Researcher: The target is bacterial phosphoribosyl-AMP cyclohydrolase.

Target sequence: MTTKSINQDRLWIEQLKFDDRGLIPAIAQDDKDGAVLMMAWMNRESLERTLDTREAHYWSRSRQELWHKGATSGHIQKVKSIAYDCDGDTILLKIDQVGDVACHTGARSCFFNQVP

Starting minibinder: LEEELARLMAEHRKNMPRYLADMRQLAARRAQRRQAVVAQAGGQSAAEVQRALRAVDGDFEDAKVMYDEKYFEQYIMRREEWLRLMALQALLHQ

Predicted structure:
């Protein structure tokens, strides 16, 4: 997995494999302890907006629009670093989850149901 | 083609009561959290209470986006893929 700091160099985006809808899956991981918080999709626009603001923006497939996670609640996801997998088809966002709440239940992570 | 679309539409109608029930449950959870904000407002300014209420509403706005993404993936996306396959199959039979 290749990790890059957020900066003005955006040539690495050309290594990403967006699917035929222009989308790439993205995993949000807490930078403090590596907890996986959620998964969503990004397109080029949402990725560029994320880089511009250092706040996670996703693409809502059902609404066909940018989704600035936490914009209304204040529970934004501050991006600390971005990585992508060896095939270039998945993005990993290492974030500081403001408020420690990524899930509407008040839980830190949307992955709270354990499988024994 | 028309038979597959009808089947998908029937599946959606079958699942509509579940979708509506889930929306009612989300709304109930939102109301409970808003009530908790108000109940714990002793010593807080009106601006602080308003910000806390907006935070609750924003969290549920995000929750609805996430839920609709799941619903879209289950029902809307499969329908579009099915229609595309049927159209390609019709072209190949010419």
């Amino acid at each position: 997995m290749t990790t890059k700091s957020i900066n003005q160099d955006r040539l690495w985006i050309e290594q990403l494999k967006f699917d035929d809808r222009g989308l790439i899956p993205a995993i949000a991981q807490d930078d403090k302890d590596g907890a996986v918080l959620m998964m969503a999709w990004m397109n080029r626009e949402s990725l560029e907006r994320t880089l511009d603001t250092r706040e996670a923006h996703y693409w809502s497939r059902s609404r066909q629009e940018l989704w600035h996670k936490g914009a209304t609640s204040g529970h934004i996801q501050k991006v600390k670093s971005i990585a992508y997998d060896c095939d270039g088809d998945t993005i990993l966002l290492k974030i500081d989850q403001v408020g420690d709440v990524a899930c509407h239940t008040g839980a830190r992570s949307c992955f709270f149901n354990q499988v024994p | 083609l028309e038979e597959e679309l009808a089947r998908l539409m029937a599946e959606h109608r079958k699942n509509m009561p579940r979708y509506l029930a889930d929306m009612r449950q989300l709304a109930a959870r939102r109301a409970q959290r808003r009530q908790a904000v108000v109940a714990q407002a002793g010593g807080q300014s009106a601006a602080e209470v308003q910000r806390a209420l907006r935070a609750v509403d924003g969290d549920f706005e995000d929750a609805k986006v996430m839920y609709d993404e799941k619903y879209f993936e289950q029902y809307i996306m499969r329908r579009e893929e099915w229609l595309r396959l049927m159209a390609l199959q019709a072209l190949l039979h010419q």

Modeller: All structures and binding outcomes here are computed predictions, not measurements.

Researcher: The first trial is A55V. In the binder's second helix, Ala55 rests against target Ser73.

Modeller: It gives a predicted gain and becomes the template, the design that further edits build on. Val55 only grazes target Ser73 and His75, but the pose shifts, bringing binder Met66 against target Cys103 and His104. That repositioning may be the benefit.

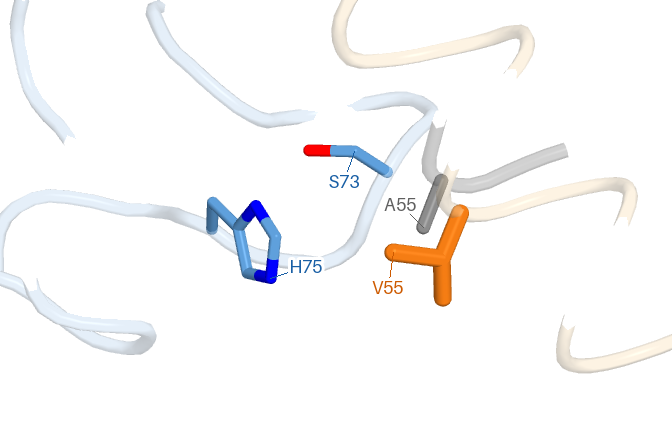
A55V beside target Ser73 and His75, with the old side chain gray, the new one orange and target residues blue. These views use one predicted model apiece and draw its polar contacts as dashes; only those that persist from model to model count as bonds in the text.

Researcher: What about D59E, D62G and D68E together? Binder Asp59 hydrogen-bonds to target Ser73 and His75. Asp62 bonds to target Trp67, Lys69 and the Gly70 backbone, while Asp68 pairs with target Arg63.

Modeller: The predicted loss is large. No reliable pose emerges, and the blame cannot be divided among the three edits.

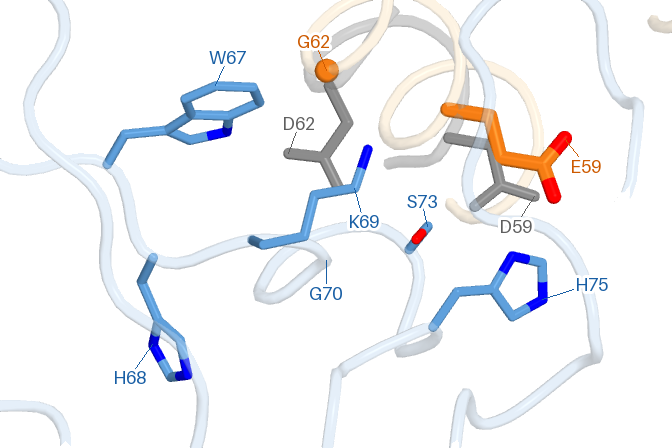
D59E and D62G near target Trp67, Lys69, Ser73 and His75.

Researcher: And K64E, I76G and W82L? Binder Lys64 brushes target Arg63; the other two lack steady contacts.

Modeller: This comes out ahead in the prediction, and all three carry forward. Binder Glu61 and Arg79 gain hydrogen bonds to target Thr72 and Ser62, respectively. Glu64 may suit the positive charge of target Arg63, though this trial isolates no edit.

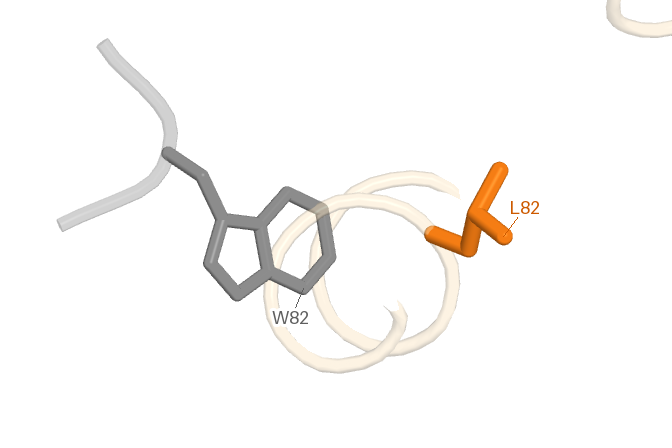
W82L, with the old binder laid onto the new pose and no target residue nearby.

Researcher: D68L replaces the aspartate that forms a salt bridge with target Arg63.

Modeller: The prediction is about level, so the template stays. Leu68 just reaches target Ser62, and the bridge appears dispensable.

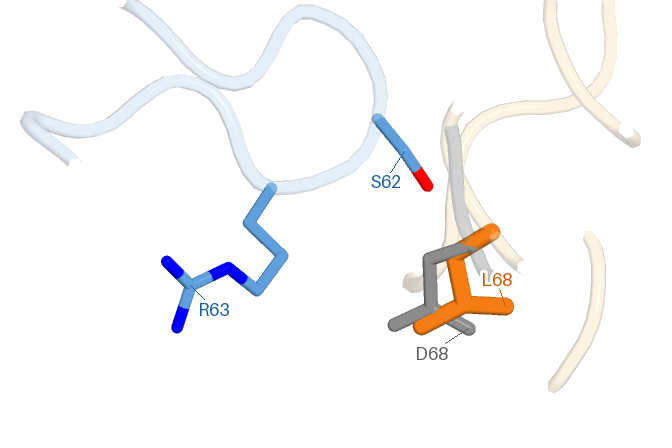
D68L beside target Ser62 and Arg63.

Researcher: How do R54A and V65E fare? Binder Arg54 skims target Thr72 and Ser73, and Val65 sits against target Arg63 and Trp67.

Modeller: They come out far behind in the prediction, although Glu65 bonds to target Ser60 and Arg63. Partly burying a charge may cost more than those bonds repay, but R54A could also contribute.

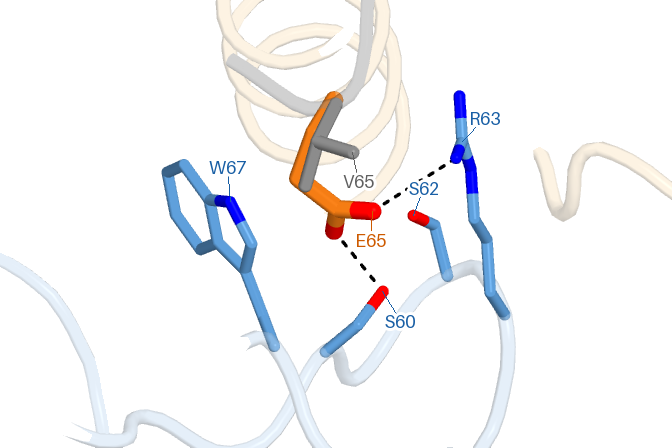
V65E among target Ser60, Ser62, Arg63 and Trp67.

Researcher: E61D shortens the binder side chain that hydrogen-bonds to target Thr72.

Modeller: Essentially no change is predicted, and Glu61 stays. Aspartate loses the contact, suggesting that this bond adds little.

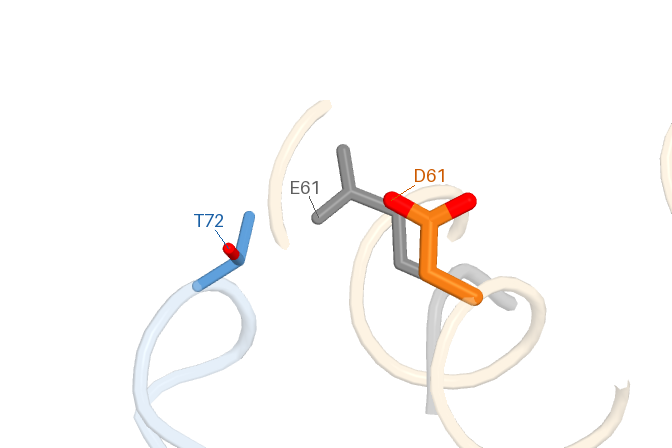
E61D beside target Thr72.

Researcher: D62K changes the charge at the binder's contact with target Trp67, Lys69 and Gly70.

Modeller: That brings a large predicted loss, with no dependable pose. Lysine cannot accept hydrogen bonds as aspartate does, and probably repels target Lys69.

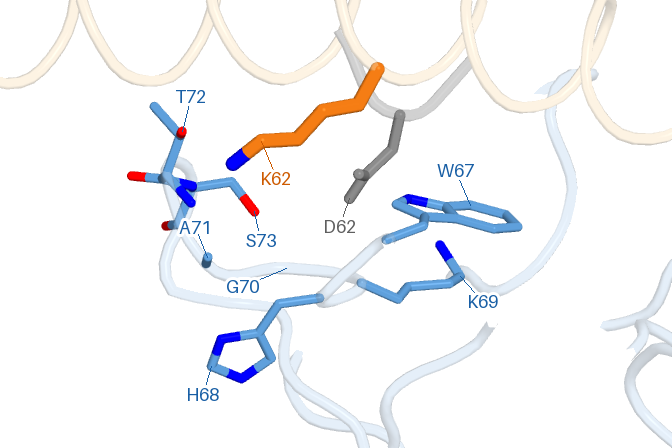
D62K laid onto the template's pose, near target Trp67, Lys69 and Gly70.

Researcher: Next come A6R, D59F and E64K. Ala6, in the binder's first helix, has no steady contact; Asp59 bonds to target Ser73 and His75, and Glu64 grazes target Arg63.

Modeller: The combination comes out behind in the prediction. Phe59 lies against target Val101, His104 and Gly106 instead. Lost hydrogen bonds or the positive charge restored near target Arg63 could be responsible.

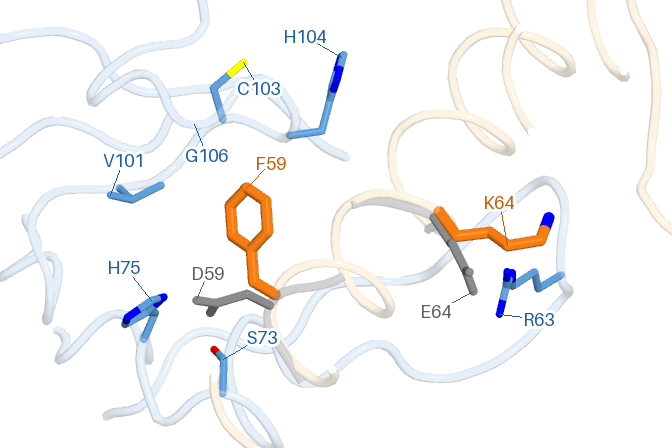
D59F and E64K with target Arg63, Ser73, His75 and His104.

Researcher: What does R78Q do? Binder Arg78 lightly touches target Ser62.

Modeller: It roughly ties in the prediction and is not kept. Gln78 only skims target Arg61 and Ser62, consistent with a peripheral position.

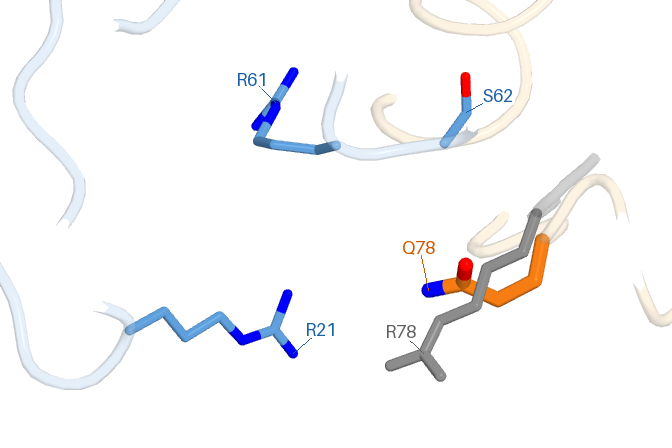
R78Q near target Arg21, Arg61 and Ser62.

Researcher: And K70M, where the binder's lysine has no steady target partner?

Modeller: A predicted gain makes this the template. Met70 settles against target His104, although binder Asp62 loses its salt bridge to target Lys69. A flexible, nonpolar side chain plausibly suits the histidine ring better.

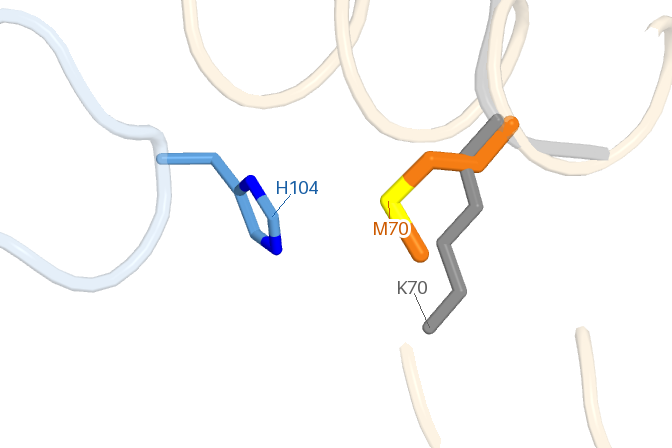
K70M beside target His104.

Researcher: Now E73G with G76V. Binder Glu73 forms a salt bridge with target Arg61, and Gly76 makes no lasting contact.

Modeller: The pair comes out ahead in the prediction and joins the template. Val76 meets target Ser62, and binder Met77 meets target Arg21 and Leu23, while binder Met70 and Phe72 lose packing. Moving bulk along the helix may let it seat better.

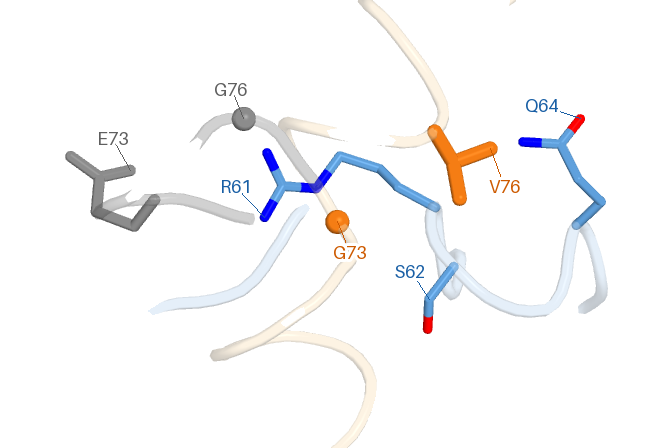
E73G and G76V near target Arg61, Ser62 and Gln64, with the old binder laid onto the new pose.

Researcher: G73E puts glutamate back where the binder's glycine brushes target Arg61 and Ser62.

Modeller: The result is a large predicted loss. The salt bridge with target Arg61 returns, but binder Met66 leaves target Cys103 and His104, and binder Arg29 loses its bond to target Thr105. Room seems more valuable here than charge pairing.

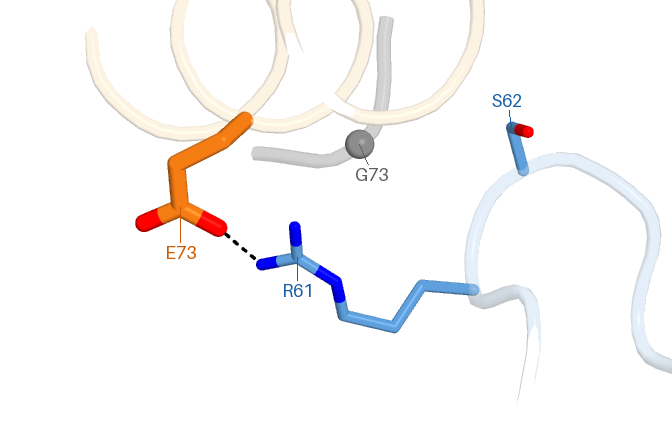
G73E beside target Arg61 and Ser62.

Researcher: What of D62P with E81D? Binder Asp62 engages target Trp67, Lys69 and Gly70; Glu81 rests on target Arg21, near target Asp20.

Modeller: They fall far behind in the prediction, without a trustworthy pose. Proline removes the carboxylate and may distort the helix, though its effect is not isolated.

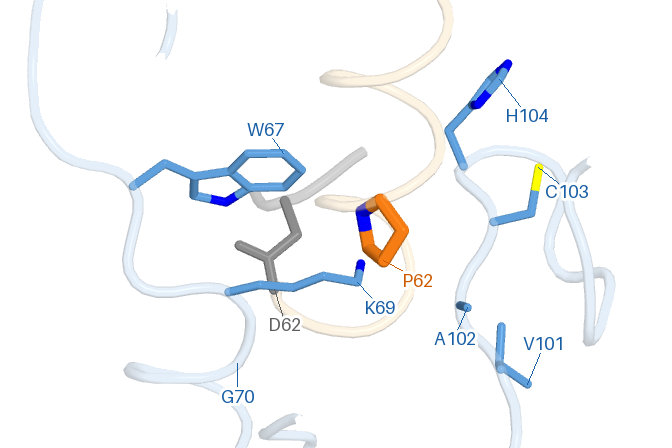
D62P laid onto the template's pose, near target Trp67, Lys69, Gly70 and His104.

Researcher: V76G removes the binder side chain lying against target Ser62.

Modeller: A loss is predicted. Gly76 has no steady contact, and binder Met77 stops packing against target Arg21 and Leu23. Valine apparently helps hold this stretch in place.

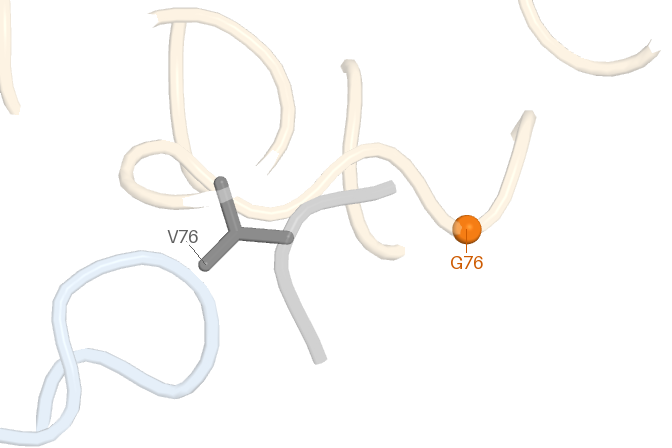
V76G, with the old binder laid onto the new pose and no target residue close enough to draw.

Researcher: D62N puts an amide where the binder's aspartate meets target Trp67, Lys69 and Gly70.

Modeller: It comes out behind in the prediction. Asn62 keeps only the hydrogen bond to target Trp67. Since the shapes are similar, the charged carboxylate probably matters.

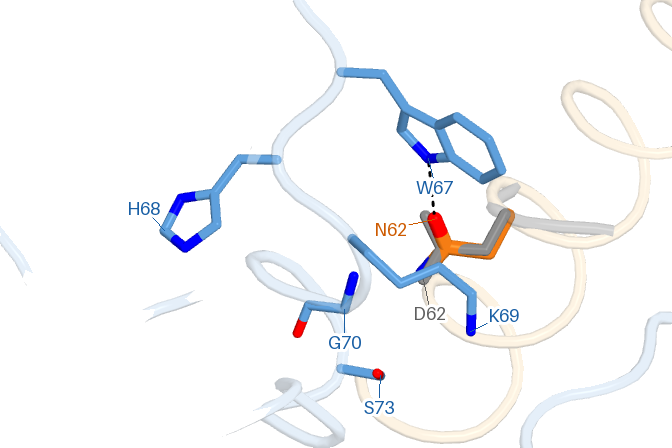
D62N near target Trp67, Lys69 and Gly70.

Researcher: How about R29Y, Y67H and E81D? Arg29, in the binder's first helix, bonds to the backbone of target His104 and Thr105. Binder Tyr67 leans on target His104, and Glu81 on target Arg21.

Modeller: Together they give a predicted loss. Tyr29 and His67 scarcely reach target His104, Asp81 loses contact, and binder Met66 loses some packing. A looser fit around target His104 may explain it, but no single edit can be blamed.

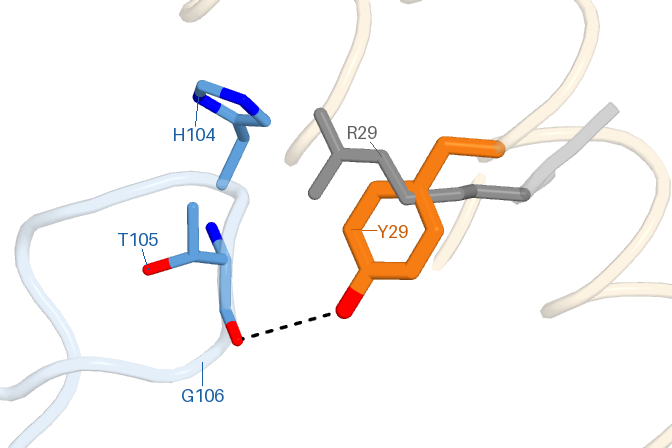
R29Y beside target His104, Thr105 and Gly106.

Researcher: And R29V with D62N? These binder positions bond to target His104 and Thr105, and to target Trp67 and Gly70, respectively.

Modeller: The prediction puts them far behind. Val29 has no steady contact, while Asn62 keeps both hydrogen bonds. The loss exceeds that of D62N alone, suggesting that arginine's reach to the target backbone counts.

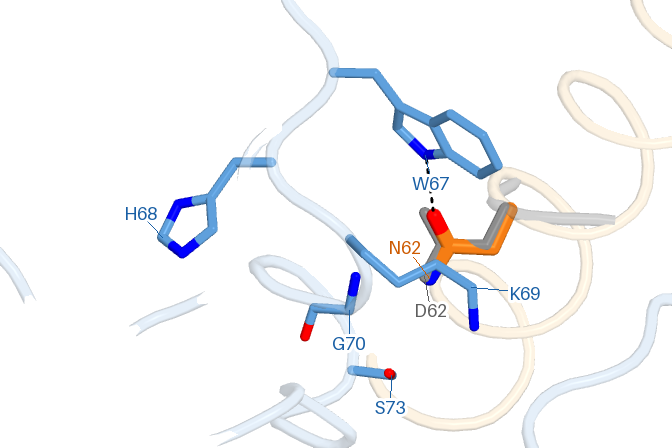
D62N with target Trp67, Lys69 and Gly70.

Researcher: Take D62E, Y67S and M77D. Binder Asp62 contacts target Trp67, Lys69 and Gly70; Tyr67 touches target His104; and Met77 nestles against target Arg21, Leu23 and Arg61.

Modeller: This trial shows a large predicted loss, despite salt bridges from Glu62 to target Lys69 and from Asp77 to target Arg21. Ser67 and Asp77 both give up packing, which may outweigh those bridges, though the effects cannot be separated.

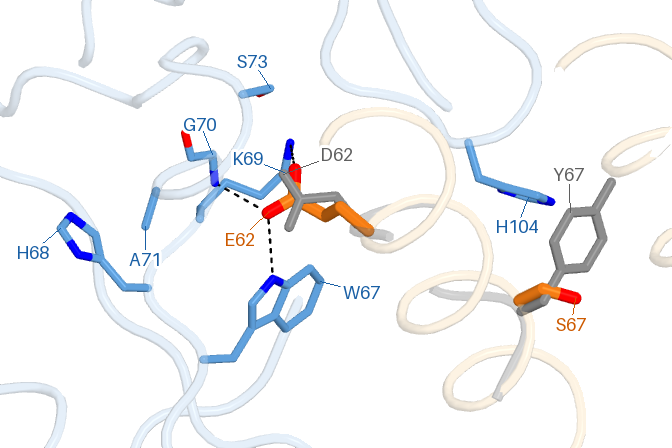
D62E and Y67S near target Trp67, Lys69, Gly70 and His104.

Researcher: Which design is best overall?

Modeller: The template carrying A55V, K64E, K70M, E73G, I76V and W82L relative to the start. It comes out far ahead of the start in the prediction, with a confidently modelled interface.

Final sequence: LEEELARLMAEHRKNMPRYLADMRQLAARRAQRRQAVVAQAGGQSAAEVQRALRVVDGDFEDAEVMYDEMYFGQYVMRREELLRLMALQALLHQ

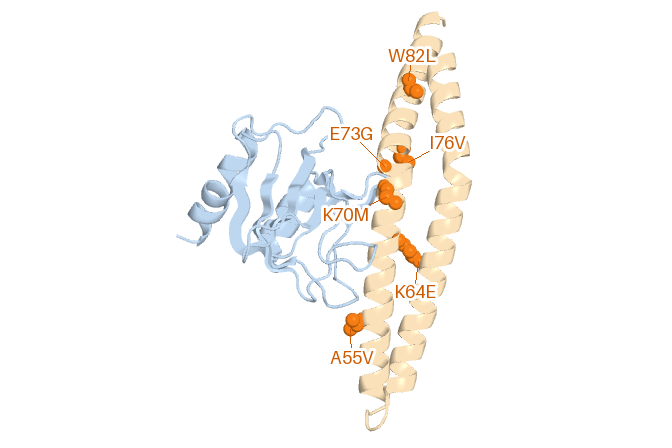
The final complex, with the target pale blue, the binder pale orange and side chains that differ from the start as orange spheres.

Researcher: So what does this target want from a binder?

Modeller: The predictions favor a helix with well-placed polar anchors. The clearest is binder Asp62, against target Trp67 and the Lys69–Gly70 loop: every variant replacing it falls behind. Binder Arg29 seems to need its length and hydrogen-bond donors to reach the backbone of target His104 and Thr105. Binder Asp59 bonds to target Ser73 and His75, and binder Glu69, never varied, to target Ser60, Arg61 and Ser62.

Around these anchors, they favor largely nonpolar packing: binder Val55 near target Ser73, Val65 on target Trp67, Met66 and Tyr67 on target His104, Val76 on target Ser62, and Met77 on target Arg21 and Leu23. They also prefer methionine to lysine at binder position 70, and glycine at 73 alongside Val76.

They disfavor glutamate at 73 in that setting and, on evidence from combined edits only, acids at binder positions 65 and 77. An added salt bridge is no assurance of a predicted gain, especially when packing is lost with it.